# Side-chain swaps in a minibinder against GrpE

The target is the bacterial protein GrpE.

Target sequence: MKKENDKELKNKLKEAEKQRDEYLEGWKRAKADFINYKKEEGERLANVVTSAEGAVIEDMIRVLDSLNLGLVSCREETPEKKGMELIRTQLEDALKKYGVEKIQIEVGEEFDPNTQECLEVLESKKPKGTIIEEVEAGYTMHKKVVRPAKVKVAK

Starting binder sequence: MKKEIRSKIIKQLISIIGLAIGIIEELREIKKSGRNPEEAMKKLKSLKKRLRKELKELEKEKKKL

Computed backbone of the complex, before any changes:
Amino acid sequence: MKKENDKELKNKLKEAEKQRDEYLEGWKRAKADFINYKKEEGERLANVVTSAEGAVIEDMIRVLDSLNLGLVSCREETPEKKGMELIRTQLEDALKKYGVEKIQIEVGEEFDPNTQECLEVLESKKPKGTIIEEVEAGYTMHKKVVRPAKVKVAK
Amino acid sequence: MKKEIRSKIIKQLISIIGLAIGIIEELREIKKSGRNPEEAMKKLKSLKKRLRKELKELEKEKKKL
Repeated sequence: MKKENDKELKNKLKEAEKQRDEYLEGWKRAKADFINYKKEEGERLANVVTSAEGAVIEDMIRVLDSLNLGLVSCREETPEKKGMELIRTQLEDALKKYGVEKIQIEVGEEFDPNTQECLEVLESKKPKGTIIEEVEAGYTMHKKVVRPAKVKVAK
Repeated sequence: MKKEIRSKIIKQLISIIGLAIGIIEELREIKKSGRNPEEAMKKLKSLKKRLRKELKELEKEKKKL
């Protein structure tokens, strides 16, 4: 009588411990799933933010293009020209802070197809294959070419 | 008359640069915190819409030159 009651209590305890362990396993899995979900959402957010940043920077490069073209057509030193030059400097400084840099072009240096695009080849007194003129600025972002500089090259 | 158009373009450029800087700084705050607060995302959507509108207005003013 008493031995059978002790055995039955041991079996009920074993069942209760098994159920506890099953609930604990389920809780651990749910916790791990939630942690993984939070990690994946953080990565997704970072990718969206980086893409949006890039799009705004590309828009600012286009504004800088318009500004440069407008300044080339201004021959007189007017307050409006000086205002546009100041804005250009401010925009270039802001872009540099965000990892965007102008590709440096020196007239008389050799054409570099990695960072430059040859728009036109012209007769010149300069050595063959050297840069005559910068037509359009090029830019890198974090040292990756976003847009090559457009140049004219000596024939 | 071209003087007035250029003055308007300068004002538009200042506004556009300020908007762009504001958008980038807000994006970097979101990235830094690792959070996506509802208010910040609403603000970004509004700022992006304003930037797009002002870029279009700048192109219209440029054509007058």

Every structure here is predicted, and every verdict on binding is computed from those models rather than measured.

## Arg6Val and Ile24Leu

In the binder's first helix, Arg6 rests on target Glu80, and Ile24 on target Val56 and Tyr98. For this variant, predicted affinity rises over the starting design, making it the current lead.

Val6 still meets Glu80, while Leu24 keeps both partners and adds target Glu53. Leucine's different branching may fit better, though either swap could be responsible. The gain comes despite losing two polar links, binder Glu25 to Tyr98 and binder Arg28 to Glu53.

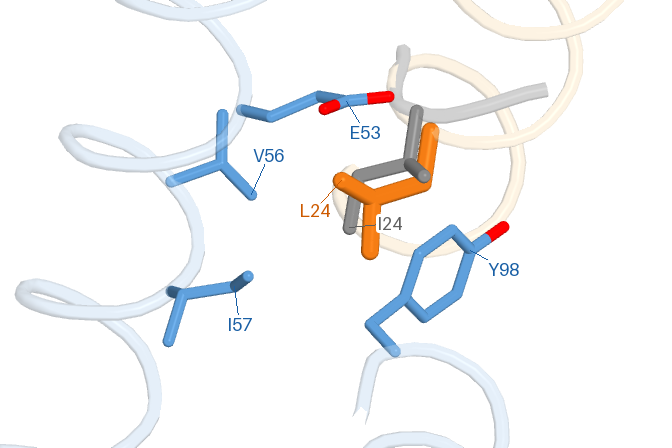
Ile24Leu beside target Glu53, Val56, Ile57 and Tyr98, with the old side chain gray, the new one orange and target residues blue. Each close-up shows one of several predicted models, with close polar atoms joined by dashes; the text goes by what most predictions agree on, which may be fewer bonds.

## Val6Arg and Ile17Tyr

Val6 touches target Glu80, and Ile17, midway along the first helix, touches target Leu91. This variant is a drop, as it is predicted to bind worse than the current lead.

Arg6 keeps its partner, and Tyr17 adds target Gln90. The polar-tipped ring may fit poorly against Leu91, or restoring arginine may undo an earlier benefit.

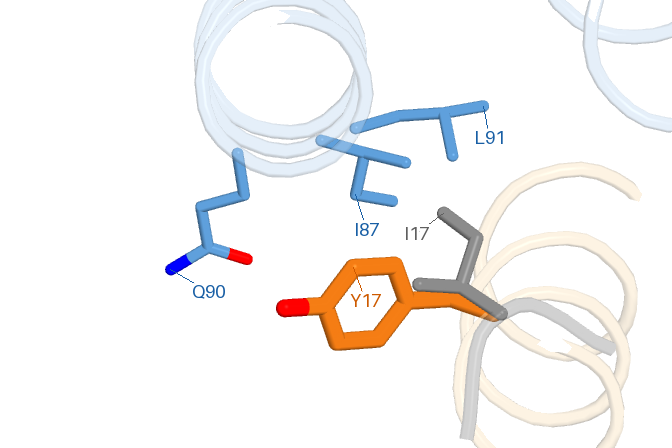
Ile17Tyr with target Ile87, Gln90 and Leu91.

## Leu24His and Leu27Met

Leu24 lies against target Glu53, Val56 and Tyr98, and Leu27, a turn later, against target Val49, Ala52 and Glu53. The prediction flags a large affinity loss.

No reliable bound arrangement emerges. Polar histidine and flexible methionine may both be poor substitutes for leucine on this largely nonpolar patch.

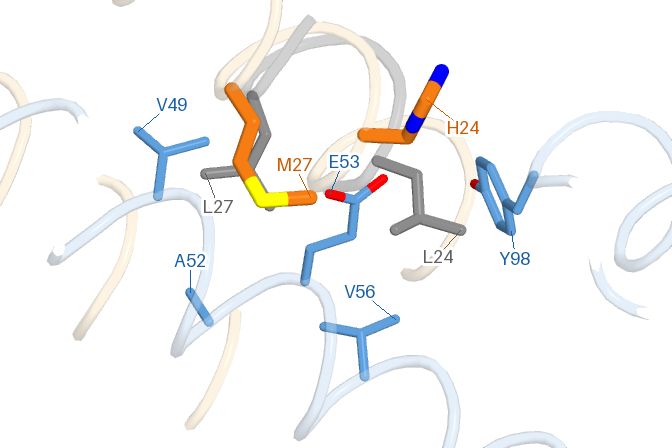
Leu27Met and Leu24His near target Val49, Ala52, Glu53, Val56 and Tyr98.

## Ile16Arg and Leu27Phe

Ile16 contacts target Met60, while Leu27 covers target Val49, Ala52 and Glu53. Modelled target engagement is sharply reduced relative to the current lead.

The binder's placement becomes uncertain. A charge beside methionine could be costly, as could a rigid ring where leucine fitted.

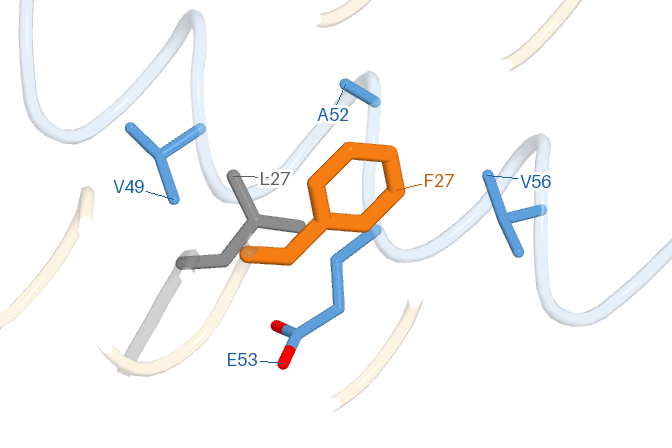
Leu27Phe with target Val49, Ala52, Glu53 and Val56.

## Leu13Ala and Lys64Met

Leu13 sits against target Leu67 and Ile87, whereas Lys64, in the second helix, has no lasting target partner. The short version is that predicted binding gets worse.

Ala13 only grazes target Val63, Leu67 and Ile87, and Met64 stays out of contact. Nearby packing shifts: binder Val6 gains target Met84, and binder Ile16 trades target Met60 for Val63. These mixed changes do not show which swap causes the loss.

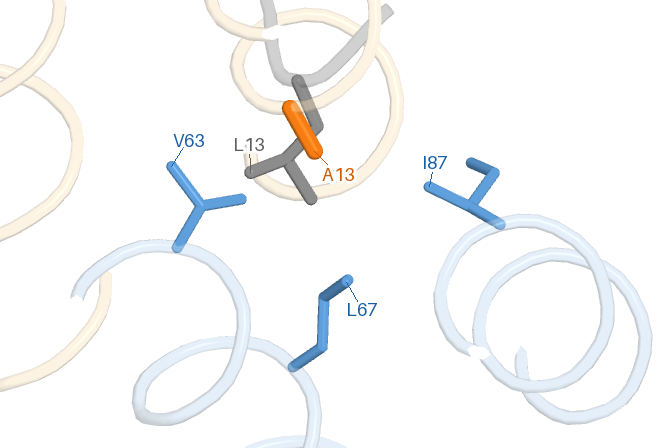
Leu13Ala with target Val63, Leu67 and Ile87.

## Ile17Asp and Lys31Arg

Ile17 leans on target Leu91, and Lys31, late in the first helix, on target Val49. This form of the binder is predicted to grip far less tightly.

The complex cannot be modelled with confidence. Aspartate is the likelier cause, since it would press a charge against a hydrocarbon side chain, whereas arginine preserves lysine's character.

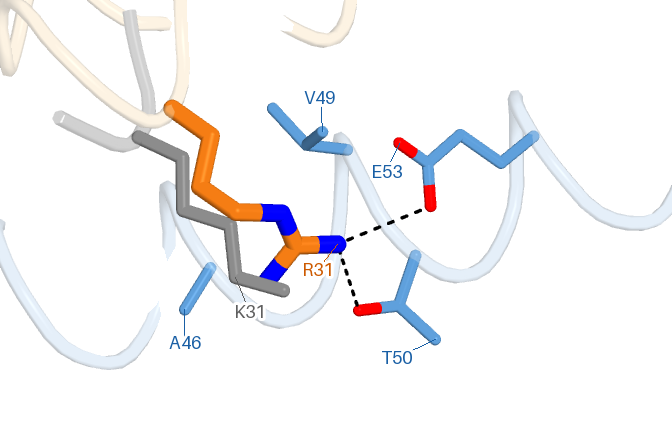
Lys31Arg near target Ala46, Val49, Thr50 and Glu53.

## Ile16Trp and Leu55His

Ile16 meets target Met60, and Leu55, in the second helix, meets target Asp59. Computed affinity for this variant falls below the current lead's.

Trp16 spreads over target Asp59, Met60 and Val63, but His55 makes no stable contact, and binder Lys62 loses its hydrogen bond to target Ser66. The bulky ring may gain its contacts at the second helix's expense.

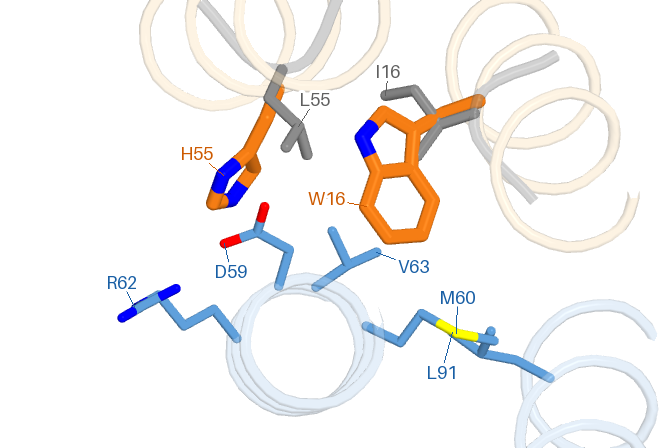
Ile16Trp and Leu55His among target Asp59, Met60, Arg62, Val63 and Leu91.

## Leu13Gly and Leu55Phe

Leu13 touches target Leu67 and Ile87, and Leu55 touches target Asp59. This variant is one to drop, with much worse predicted binding.

The model finds no convincing way to seat the binder. Glycine removes the side chain and tends to destabilize helices, while phenylalanine may crowd the second helix's contact.

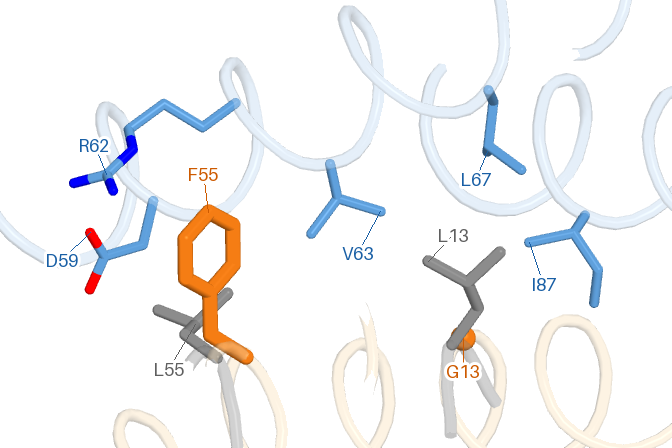
Leu55Phe and Leu13Gly with target Asp59, Arg62, Val63, Leu67 and Ile87.

## Ile16Ala and Lys62Val

Ile16 rests on target Met60, and Lys62, near the end of the second helix, hydrogen-bonds to target Ser66. The prediction flags essentially no change in affinity, so the current lead stays.

Ala16 hardly reaches Met60, and Val62 lies against Ser66 without the bond. Binder Leu58 and Leu65 pick up target Val63 and Gly70, respectively, which may offset what is given up.

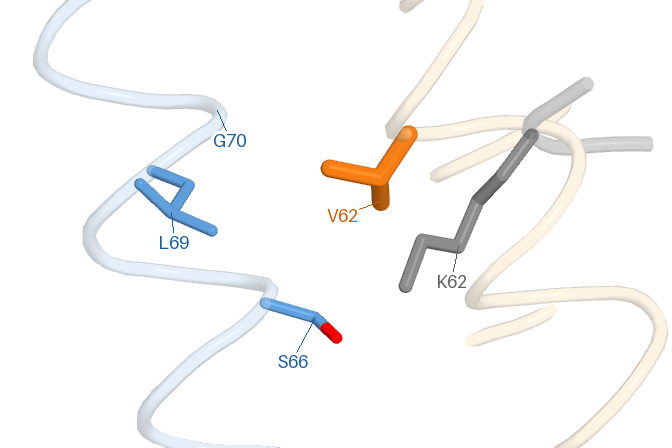
Lys62Val beside target Ser66, Leu69 and Gly70.

## Ile17Tyr and Met41Phe

Ile17 contacts target Leu91, and Met41, early in the second helix, contacts target Val48. The modelled effect on target engagement is a steep reduction.

No dependable complex forms in the model. Tyr17 was part of a milder loss earlier, so the rigid ring at 41 may add a problem of its own.

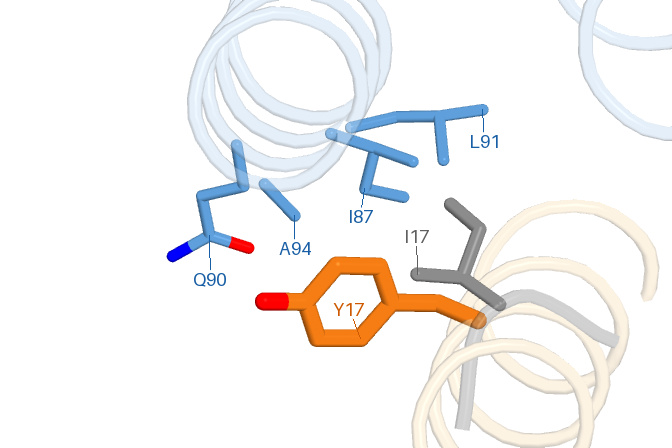
Ile17Tyr near target Ile87, Gln90, Leu91 and Ala94.

## Ile30Leu and Lys31Arg

Ile30 lies against target Leu45 and Val49, and Lys31 also touches Val49. In short, predicted binding improves, and both swaps enter the current lead.

Leu30 keeps the same partners. Arg31 retains Val49 and adds a hydrogen bond to target Thr50 and a salt bridge to target Glu53. Arginine's long stem and branched, charged tip can serve all three, which plausibly explains the gain, although Leu30 may contribute. This also strengthens the case against Asp17 in the earlier pairing.

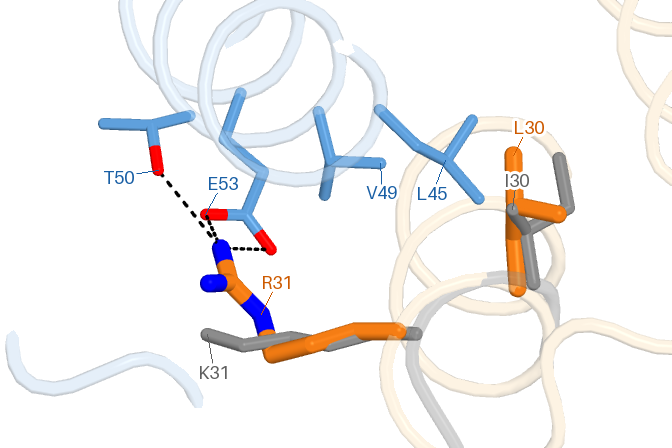
Lys31Arg and Ile30Leu with target Leu45, Val49, Thr50 and Glu53.

## Ala20Leu and Leu24Tyr

Ala20 faces target Met60, and Leu24 touches target Glu53, Val56 and Tyr98. This form is expected to hold the target less tightly than the current lead.

Leu20 adds target Asp59 and Tyr24 adds target Ile57, but binder Ile16 loses Met60 and binder Leu55 loses Asp59. The larger side chains seem to displace their neighbors' contacts.

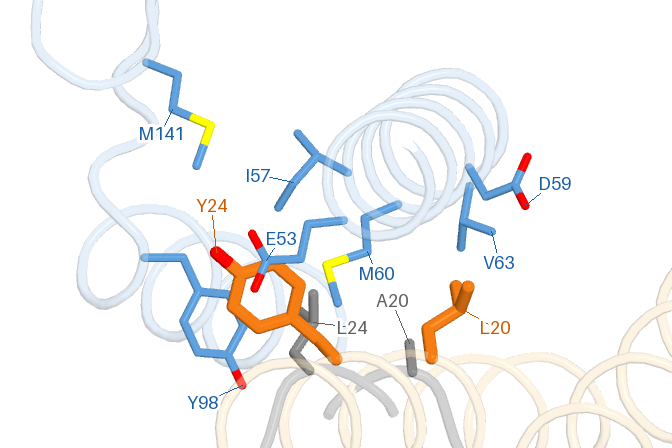
Leu24Tyr and Ala20Leu among target Glu53, Ile57, Asp59, Met60, Val63, Tyr98 and Met141.

## Ile14Ala and Glu61Ser

Ile14 touches target Ile87, while Glu61, in the second helix, has no consistent target contact. For this variant, predicted affinity stays about level, and neither swap is kept.

Ala14 just brushes Ile87, and Ser61 remains uninvolved. Binder Lys3 and Ile10 gain target Glu80 and Gly83, respectively, so position 14's bulk appears dispensable or readily compensated.

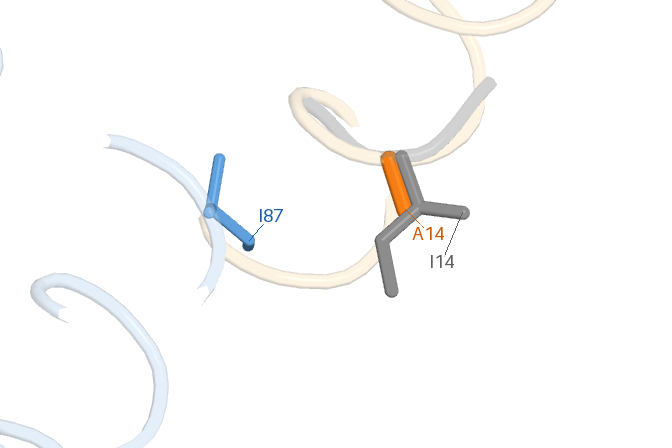
Ile14Ala beside target Ile87.

## Ile10Leu and Ile16Leu

Ile10 spans target Glu80, Met84 and Ile87, and Ile16 meets target Met60. The variant is dropped because its computed binding is weaker.

Leu10 loses Glu80, and Leu16 scarcely touches Met60. Since alanine at 16 was tolerated in another pairing, the changed branching at 10 is the more likely cause.

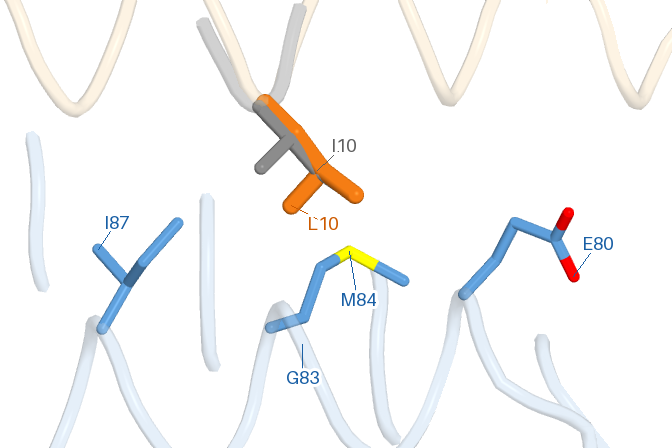
Ile10Leu with target Glu80, Gly83, Met84 and Ile87.

## Ala20Gly and Arg31Ile

Ala20 contacts target Met60, and Arg31 engages target Val49, Thr50 and Glu53. The models flag a major loss of affinity.

Ile31 keeps only Val49, having no way to form either polar link. Gly20 makes only faint contact with target Val56 and Met60, and binder Leu13, Ile16 and Leu30 each lose a partner. The missing polar links and a more flexible helix could both contribute.

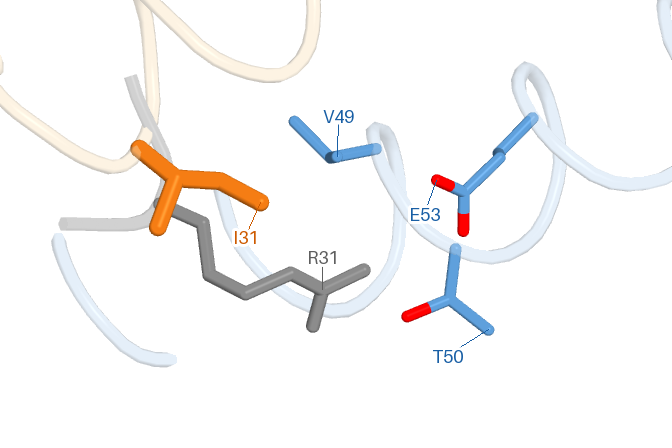
Arg31Ile near target Val49, Thr50 and Glu53.

## Ala20Ser and Leu30Phe

Ala20 sits on target Met60, and Leu30 on target Leu45 and Val49. Predicted engagement is greatly reduced relative to the current lead.

Both new residues keep those partners, and only binder Ile16's contact with Met60 disappears, so the contacts do little to explain so large a loss. A hydroxyl against methionine or an oversized ring at 30 might be responsible.

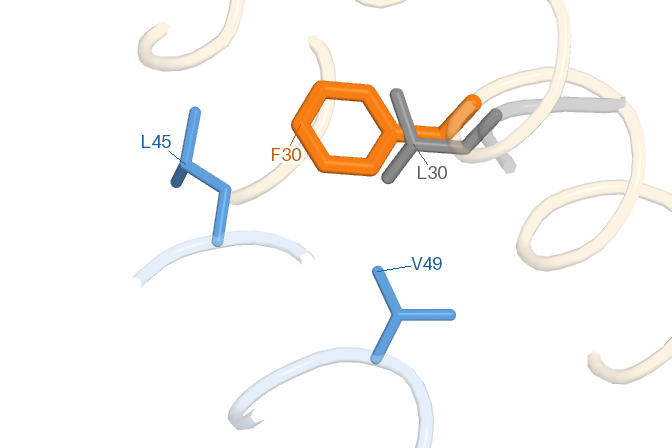
Leu30Phe with target Leu45 and Val49.

## Leu24Arg and Leu27Ile

Leu24 contacts target Glu53, Val56 and Tyr98, and Leu27 contacts target Val49, Ala52 and Glu53. Put briefly, binding is predicted to be far worse.

The binder has no trustworthy docked position. Although Glu53 offers an opposite charge, arginine probably suits the surface of Val56 and Tyr98 poorly, and isoleucine changes the shape presented at 27.

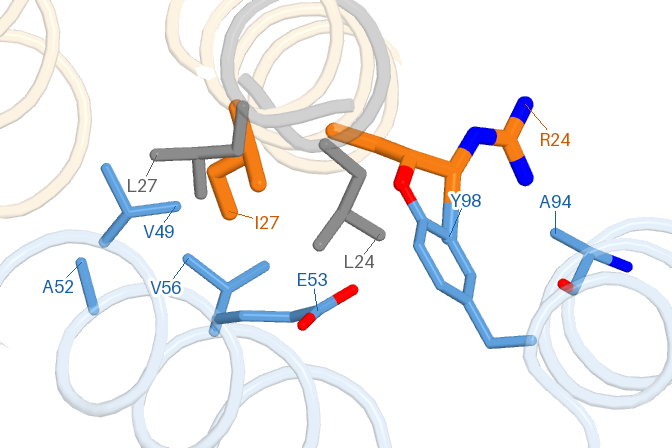
Leu24Arg and Leu27Ile near target Val49, Ala52, Glu53, Val56, Ala94 and Tyr98.

## Leu13Ala and Lys62Val

Leu13 rests on target Leu67 and Ile87, and Lys62 hydrogen-bonds to target Ser66. This form is predicted to grip more tightly and becomes the current lead.

Ala13 only skims target Val63, Leu67 and Ile87, while Val62 settles against target Ser66 and Leu69. Binder Lys3, Val6 and Ile10 gain target Glu80, Met84 and Gly83, respectively, though binder Ile16 loses target Met60 and binder Ile21 loses target Ala94. A smaller residue at 13 may let this end of the binder resettle in a way that valine exploits. Neither swap helped in its earlier pairing, so the benefit seems to depend on their combination or on the updated lead.

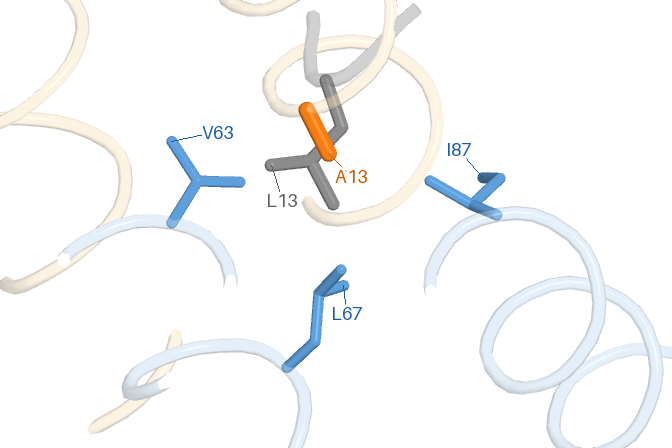
Leu13Ala beside target Val63, Leu67 and Ile87.

## What GrpE wants from a binder

The best design carries Arg6Val, Leu13Ala, Ile24Leu, Ile30Leu, Lys31Arg and Lys62Val. Its interface is confidently modelled, and its predicted binding is far better than the starting design's.

Final binder sequence: MKKEIVSKIIKQAISIIGLAIGILEELRELRKSGRNPEEAMKKLKSLKKRLRKELKELEKEVKKL

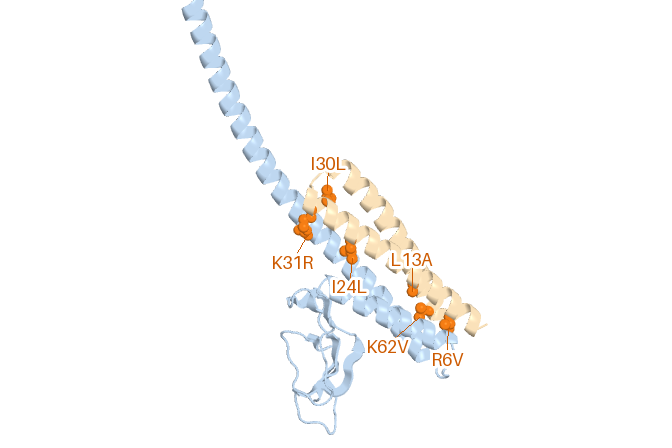
The whole final complex, with the target pale blue, the binder pale orange and the side chains that differ from the start shown as orange spheres.

The predictions favor an aliphatic stripe along the binder's first helix. Val6 and Ile10 cover target Glu80 and Met84, Ile17 meets target Leu91, and small Ala20 faces target Met60. Leucines at 24, 27 and 30 cover the target's Leu45 to Val56 stretch and Tyr98. Beside them, Arg31 supplies a long, positive side chain for target Thr50 and Glu53.

On the second helix, the models favor keeping Met41 against target Val48 and Leu55 against target Asp59, Arg62 and Val63. Binder Arg52 and Glu59 form salt bridges with target Asp59 and Arg62, respectively, though neither was varied. Compact Val62 on target Ser66 and Leu69 is favored together with Ala13, and positions 14 and 16 appear to tolerate alanine.

Because every swap came with a partner, single-position advice remains an inference. The predictions argue against aromatic rings at the tested contact sites, charges at 16, 17 or 24, glycine at 13 or 20, and serine at 20. Even leucine and isoleucine do not appear interchangeable, so matching the shape of each patch seems to matter more than adding bulk.